# A nanobody against the G domain of GTPase Era

The nanobody covered a surface of helices, strands and loops on the G domain of GTPase Era from Buchnera aphidicola subsp. Acyrthosiphon pisum. There, leucines and isoleucines lay among lysines and a few acidic residues. All structures and binding effects described here were computed, and none was measured in a laboratory.

Target sequence: YCGHVIIVGKANVGKSTLLNNIIGKKISIVSRKKNTTQSNITGIKTEDNYQSIYIDTPGVVFDKNNNQMKHHKNNFYQTTQIATLIIFIIDRIDWTIHDEIILNEIKKTKIPILIIINKIDKISNKIILLPFINFLKKKIDFIEILPISAKKISNLILLKNIIKSYLPE

Starting nanobody: QVQLQESGGGLVQAGGSLRLSCAASGYTLSNSNTAWYRQAPGKEREFVAAILLLGNIFYADSVKGRFTISRDNAKNTVYLQMNSLKPEDTAVYYCAADDLRSPNSPDYWGQGTQVTVSS

Folding the sequences together gives this model.
Amino acid sequence: YCGHVIIVGKANVGKSTLLNNIIGKKISIVSRKKNTTQSNITGIKTEDNYQSIYIDTPGVVFDKNNNQMKHHKNNFYQTTQIATLIIFIIDRIDWTIHDEIILNEIKKTKIPILIIINKIDKISNKIILLPFINFLKKKIDFIEILPISAKKISNLILLKNIIKSYLPE
Amino acid sequence: QVQLQESGGGLVQAGGSLRLSCAASGYTLSNSNTAWYRQAPGKEREFVAAILLLGNIFYADSVKGRFTISRDNAKNTVYLQMNSLKPEDTAVYYCAADDLRSPNSPDYWGQGTQVTVSS
């Protein structure tokens, strides 16, 4: 089993921390290649007969003067030619225009989308997570949504198993 | 106060079947990601099966095709139907739920139910 997984999210959503939790700990770790001509690959995890190749796509640069996309859109669409899963990381329930831009780009790809709500341990103790999930369901089809925090250890286990299910033979 | 209670464990011969139940009180399981884990003596706890908020279901490779997870919202209960049981399925089975209403709550765990499969 081997597949490419695209990781997207606005700046400072915790992409590096999440990737370290997925890649780093229990099983064979493959380092990044040092050649500068191979951009976008952040890490490779090999576990038994499963190999997941993680591609960190820089967030779309949003021009303050309205919606000019740099060549990063073209790079993103090239990457989507090979990916079998998109992980969209959202910072808590802080939905911004940058999240909206990313959403609009990834929904064009028709690749299955897993949403991660990161840093949920920093949300105040209100019951607001289910309404936010319902808000997202109205915007895009996604395969699942996982909140992640230090207090919800089982969701990291679930995340790893969901990823495996989207790796082609 | 959230509580999860597993039931349905026991002794069964290899090739037999058991149905585990995870009944919840103080929380509605249809608002959670719910999973079964198991732990054999001297081994780490391992994932078995999950049914998630949107109804998506995932299985560990070792149980795929033999175990079926389901949720009955009217009874607020998640089930694990275990068919074609093998001695290596012998473990304490735990139910766990993630309360999606409360982002700062820890995972909820039941106390476990013993499953023993004799050869």
């Amino acid at each position: 089993y081997c597949g490419h997984v695209i990781i997207v999210g606005k700046a400072n959503v915790g992409k590096s921390t999440l990737l370290n939790n997925i890649i780093g700990k229990k099983i064979s770790i493959v380092s990044r290649k040092k050649n500068t001509t191979q951009s976008n690959i952040t890490g490779i995890k090999t576990e038994d007969n499963y190999q997941s190749i993680y591609i960190d796509t820089p967030g779309v640069v949003f021009d303050k003067n309205n919606n000019q996309m740099k060549h990063h859109k073209n790079n993103f669409y090239q990457t989507t030619q090979i990916a079998t899963l998109i992980i969209f990381i959202i910072d808590r329930i802080d939905w911004t225009i940058h999240d909206e831009i990313i959403l609009n780009e990834i929904k064009k790809t028709k690749i299955p989308i897993l949403i991660i709500i990161n840093k949920i341990d920093k949300i105040s103790n209100k019951i607001i997570l289910l309404p936010f999930i319902n808000f997202l369901k109205k915007k895009i089809d996604f395969i699942e949504i996982l909140p992640i925090s230090a207090k919800k250890i089982s969701n990291l286990i679930l995340l790893k198993n969901i990823i495996k299910s989207y790796l082609p033979e | 106060q959230v509580q999860l209670q597993e039931s349905g464990g026991g002794l069964v011969q290899a090739g037999g079947s058991l149905r585990l139940s995870c009944a919840a009180s103080g929380y509605t399981l249809s608002n959670s990601n719910t999973a079964w884990y198991r732990q054999a003596p001297g081994k780490e706890r391992e994932f078995v099966a999950a049914i998630l908020l949107l109804g998506n279901i995932f299985y560990a490779d070792s149980v795929k095709g033999r175990f079926t997870i389901s949720r009955d919202n009217a009874k607020n209960t998640v089930y694990l139907q275990m068919n074609s049981l093998k001695p290596e399925d012998t473990a304490v089975y735990y139910c766990a739920a993630d309360d999606l209403r409360s982002p700062n709550s820890p995972d909820y765990w039941g106390q476990g139910t013993q499953v023993t499969v004799s050869s």

Each design was compared with the parent sequence, the best one up to that point. Residues are the binder's unless identified as the target's.

## Design 1: L to K at position 52, L to V at 53, P to V at 103

In CDR2, L52 touched target E144, and L53 touched target L130 and I133. In CDR3, P103 lay against target I120, I123 and L129. Predicted engagement of the target by this variant waned. K52 formed a salt bridge with target E144, but V53 lost target I133, and neighboring L54 and N56 shed contacts. V103 remained among hydrophobic residues. A looser CDR2 may explain the result, though no edit was isolated.

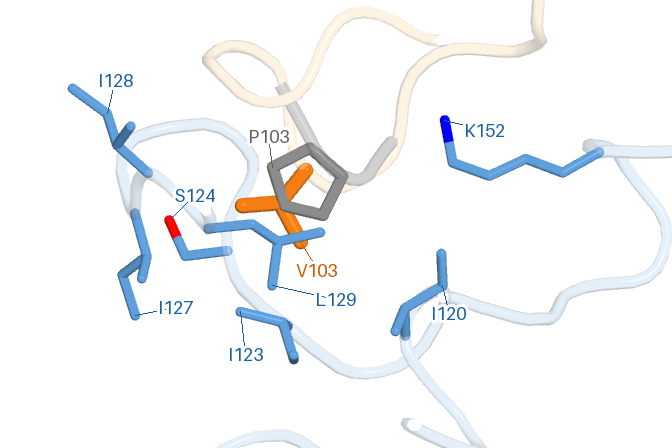
P to V at position 103, with the old side chain gray, the new one orange, and target residues including I120, I123 and L129 blue. Only one of the repeated predictions is pictured each time, with dashes for its possible hydrogen bonds; the text goes by what most predictions agree on, which may be fewer bonds.

## Design 2: N to D at position 33

N33 in CDR1 grazed the target around I145, L146 and P147. In the variant, the modelled interaction was weakened. D33 brushed only target L146, and a charge was probably costly beside this nonpolar patch.

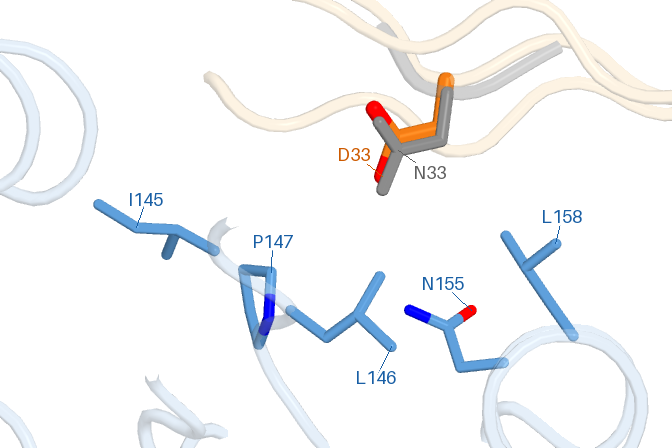
N to D at position 33, with target I145, L146 and P147.

## Design 3: F to Y at position 58

F58 in CDR2 rested on target I162 and S165. Due to the edit, the predicted interaction was reinforced, and Y58 was carried forward. Tyrosine kept both contacts and added a hydrogen bond to target E144, suggesting that its hydroxyl found a partner without displacing the ring.

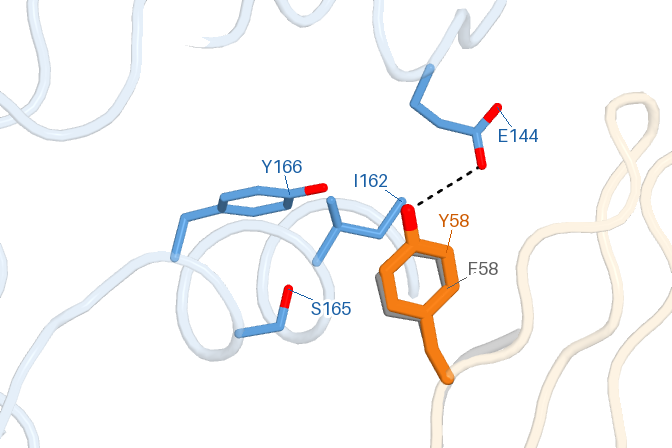
F to Y at position 58, with target E144, I162, S165 and Y166.

## Design 4: D to Q at position 99

D99 in CDR3 had no consistent target contact. The variant lost predicted affinity. Q99 hydrogen-bonded to target K152, but CDR2 lost contacts with target L130 and K137. The aspartate may have shaped the loop or complemented the target's lysines from a distance.

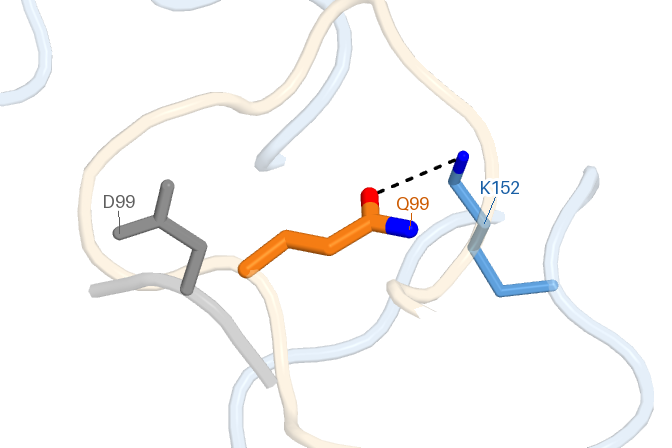
D to Q at position 99, with target K152.

## Design 5: D to L at position 107

D107 in CDR3 formed a salt bridge with target K152 and hydrogen bonds with the backbone and side chain of target S154. Computed engagement waned sharply, and the binder could not be placed reliably. Leucine can make none of those bonds, which probably removed a polar anchor.

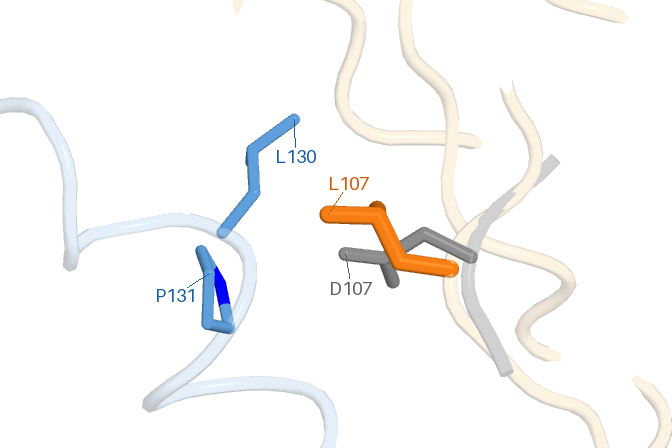
D to L at position 107, with the old binder laid onto the new pose beside target L130 and P131.

## Design 6: D to S at position 98

D98 in CDR3 formed a salt bridge with target K152 and a hydrogen bond with target N155. In the variant, the predicted interaction was weakened. The shorter, neutral serine kept only the hydrogen bond, suggesting that the charge pair mattered.

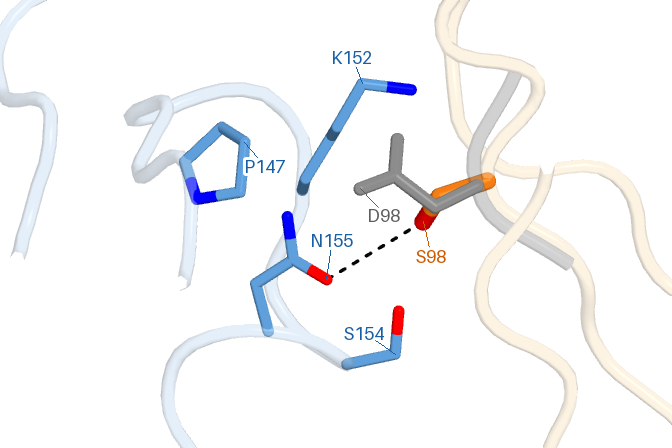
D to S at position 98, with target K152 and N155.

## Design 7: P to I at position 106

P106 in CDR3 only skimmed target K151 and K152. Due to the edit, the modelled interaction was undermined. I106 found no lasting partner, and some packing shifted elsewhere. The local contacts did not explain the loss.

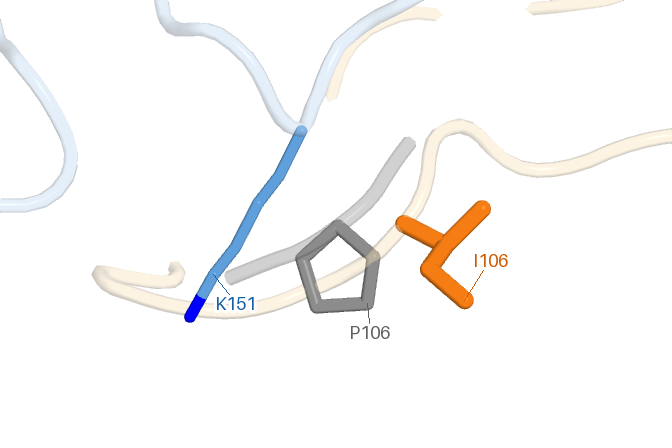
P to I at position 106, with target K151.

## Design 8: L to H at position 52

L52 sat against target E144 and L158. The variant lost much of its predicted affinity, and no dependable binding pose emerged. A rigid, polar ring probably fitted poorly where leucine had met the target's L158.

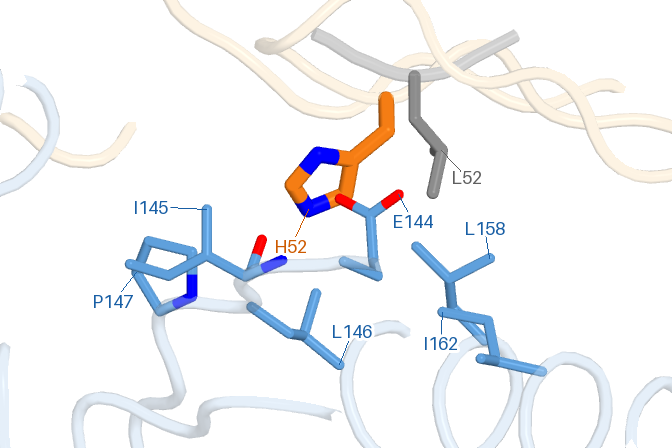
L to H at position 52, with target E144, L158 and I162.

## Design 9: N to E at position 104

N104 in CDR3 touched target D121 and N125 and hydrogen-bonded to target I123 and K151. Predicted engagement persisted almost unchanged. E104 made only glancing contacts, while Y58 gained a hydrogen bond to target Y166. The asparagine's bonds were apparently dispensable or offset elsewhere.

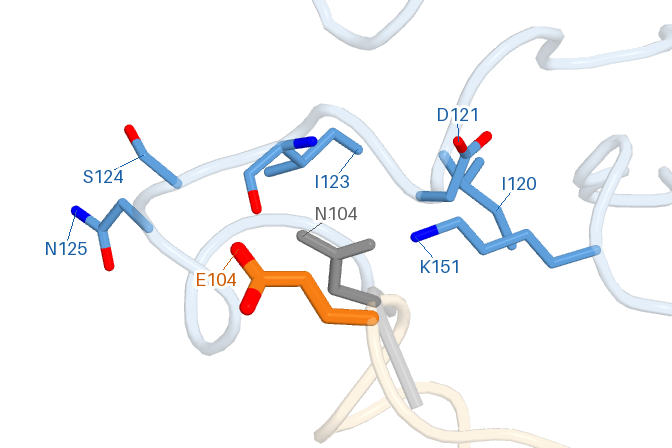
N to E at position 104, with target D121, I123, N125 and K151.

## Design 10: L to I at position 100, N to D at 104, S to D at 105

L100 in CDR3 touched target L130 and P147 and shared a backbone hydrogen bond with target L129. N104 lay against target D121 and N125, and the S105 backbone bonded to target K152. In the variant, the computed interaction was roughly preserved, and the parent sequence stayed. I100 met target L129 and P147, D104 formed a salt bridge with target K126, and D105 kept the backbone bond. Lost contacts, including those of framework Y37 with target S154, may have cancelled any gain.

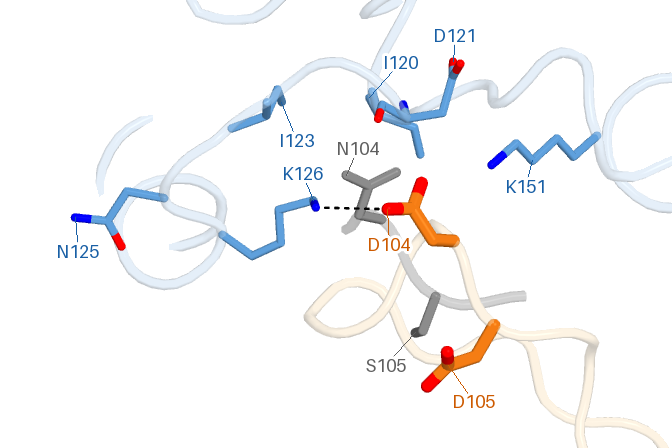
N to D at position 104 and S to D at 105, with target D121, K126 and K151.

## Design 11: P to W at position 103, N to Q at 104, P to Y at 106

P103 rested on target I123, I127 and L129, N104 bonded to target I123 and K151, and P106 grazed target K151 and K152. The variant roughly kept its predicted affinity. W103 moved to target N125 and K126, Q104 made little contact, and the Y106 backbone bonded to target K152. This stretch seemed able to settle in several comparable ways.

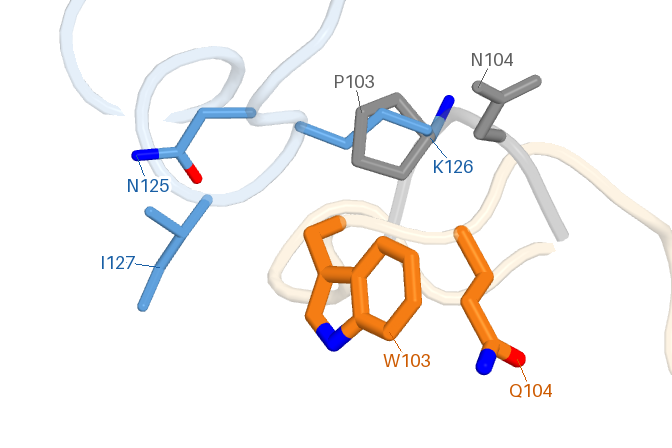
P to W at position 103 and N to Q at 104, with the old binder laid onto the new pose beside target N125, K126 and I127.

## Design 12: P to F at position 103

P103 occupied the hydrophobic patch of target I123, I127 and L129. Modelled engagement persisted at about the same level. F103 also reached target I93, I120 and I128, but L53 and N104 lost contacts, perhaps offsetting the extra packing.

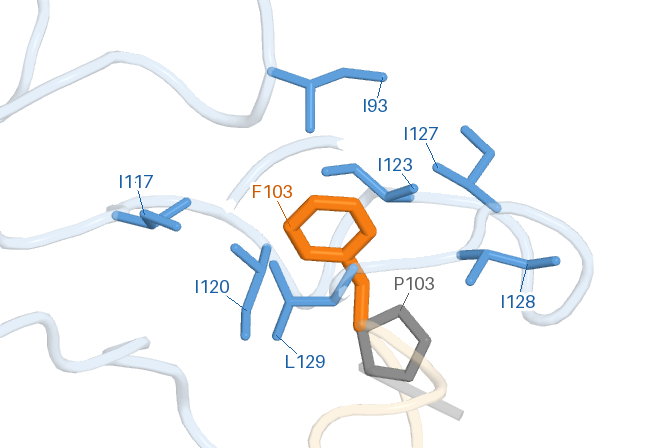
P to F at position 103, with target I93, I120, I123 and L129.

## Design 13: N to D at position 31, N to A at 56, L to I at 100

N31 in CDR1 touched target L130, N56 in CDR2 hydrogen-bonded to the backbone of target I143, and L100 contacted target L129, L130 and P147. In the variant, the predicted interaction was greatly weakened. D31 and A56 hardly reached the target, and I100 met only target L129. Since I100 had been tolerated in design 10, the missing N56 bond or the charge beside target L130 seemed likelier causes, though neither was isolated.

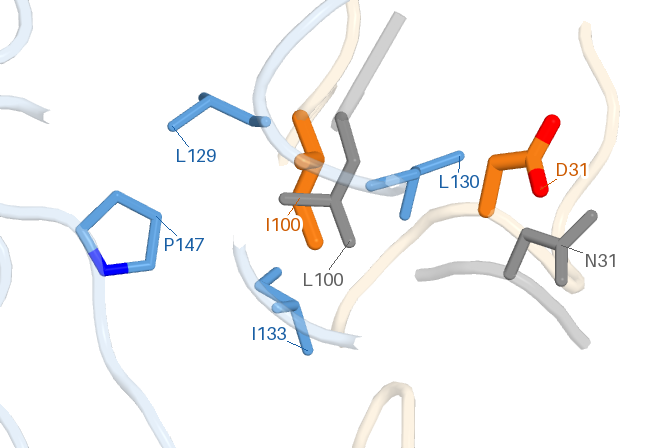
L to I at position 100 and N to D at 31, with target L129, L130 and P147.

## Design 14: L to V at position 100, R to L at 101, P to T at 106

L100 contacted target L129, L130 and P147, while R101 merely brushed target I127 and I128, and P106 skimmed target K151 and K152. Due to the edits, the computed interaction was slightly reinforced, and all three were carried forward. V100 kept target P147, L101 took over target L130, and T106 stayed peripheral. Leucine plausibly suited this nonpolar patch better than arginine, but the credit belonged to the set.

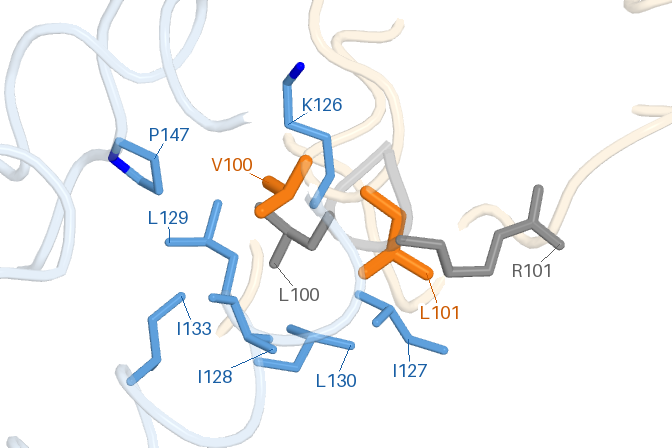
L to V at position 100 and R to L at 101, with target I127, L130 and P147.

## Design 15: V to L at position 100

V100 rested on target P147. The variant essentially kept its predicted affinity, and valine stayed in the parent sequence. Leucine made the same contact, suggesting that the preceding gain owed little to position 100.

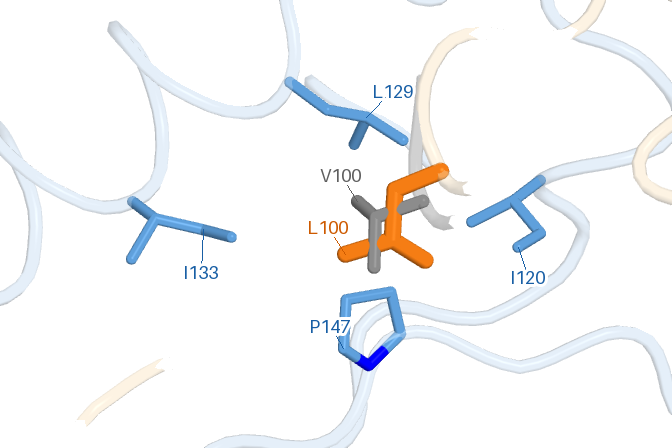
V to L at position 100, with target L129, I133 and P147.

## Design 16: S to D at position 105

S105 now only grazed target K152. Predicted engagement intensified slightly, and D105 was carried forward. It touched target D121 and K151 and formed a salt bridge with target K126, probably suiting this lysine-rich edge. D107 lost its salt bridge with target K152, which may have limited the gain.

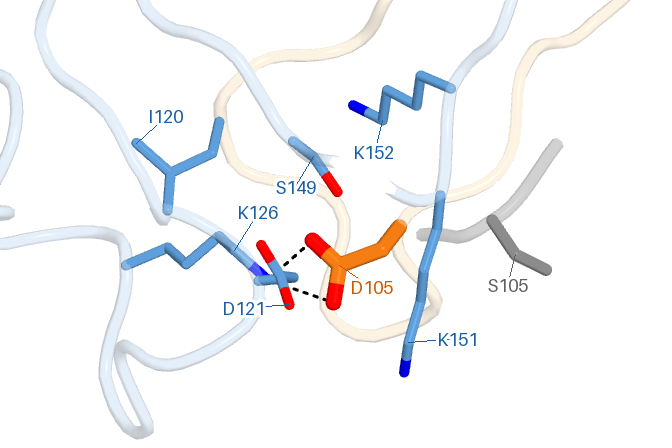
S to D at position 105, with the old binder laid onto the new pose beside target D121, K126 and K151.

## Design 17: V to M at position 100, D to R at 105, D to Q at 107

V100 touched target P147, D105 paired with target K126, and D107 lay on target K152 and bonded to target S154. In the variant, the modelled interaction was roughly preserved, and the parent sequence stayed. M100 added target L129, the R105 backbone bonded to target K126, and Q107 hydrogen-bonded to target S154 and N155. Set against design 5, this suggested that hydrogen bonding mattered more than charge at 107, although the other edits may have compensated.

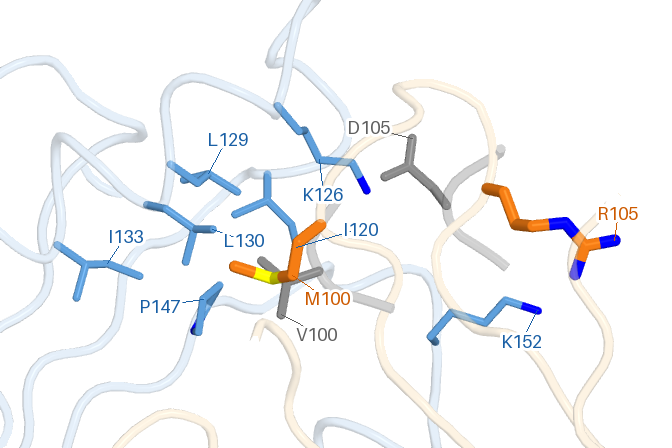
V to M at position 100 and D to R at 105, with target K126, L129 and P147.

## Design 18: N to K at position 56, V to L at 100, D to Q at 105

N56 hydrogen-bonded to target I143 and E144, V100 touched target P147, and D105 paired with target K126. Due to the edits, the predicted interaction was severely undermined. L100 reached target L129, L130 and P147, but K56 and Q105 made only faint contacts, and Y58 lost its bond to target E144. With L100 neutral alone and position 105 fairly tolerant, losing N56 was the likeliest cause, though it was never tested alone.

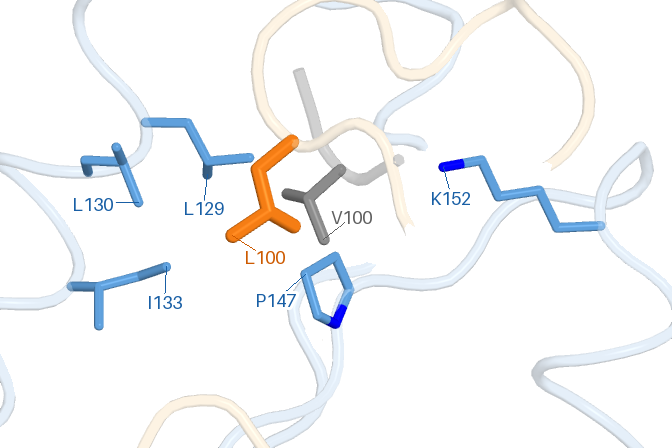
V to L at position 100, with target L129, L130 and P147.

## The final sequence and what the target favored

Design 16 was the best overall. It carried F to Y at position 58, L to V at 100, R to L at 101, S to D at 105 and P to T at 106. It was predicted to bind far better than the starting nanobody, with moderate confidence in the modelled interface.

Final nanobody: QVQLQESGGGLVQAGGSLRLSCAASGYTLSNSNTAWYRQAPGKEREFVAAILLLGNIYYADSVKGRFTISRDNAKNTVYLQMNSLKPEDTAVYYCAADDVLSPNDTDYWGQGTQVTVSS

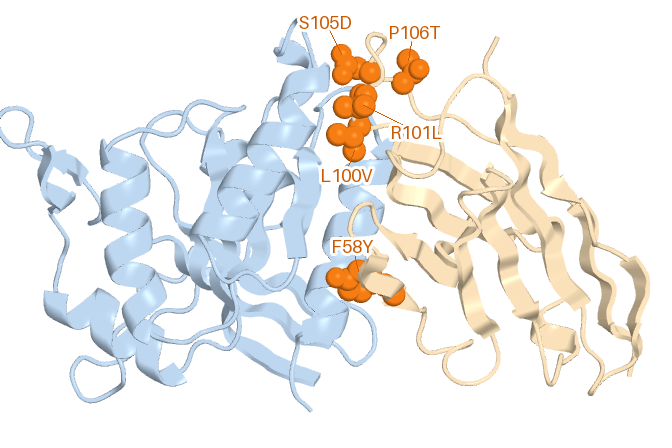
The final complex, with the target pale blue, the binder pale orange and the side chains that differ from the start as orange spheres.

In CDR2, the predictions favored an aliphatic residue at 52 against target L158, a tyrosine at 58 that both packed and bonded to target E144, and probably an asparagine at 56 for the backbone of target I143. In CDR3, they favored aspartates at 98 and 99 near target K152 and a hydrogen-bonding side chain at 107 for target S154. Weaker evidence supported nonpolar residues at 100 and 101 over target P147 and L130, and an aspartate at 105 facing target K126. Positions 103 and 104 accepted single edits without benefit.

The predictions argued against histidine at 52, leucine at 107, aspartate at 33 and isoleucine at 106, and against combinations that gave up N56. They tended to reward an added contact when the existing polar anchors stayed in place.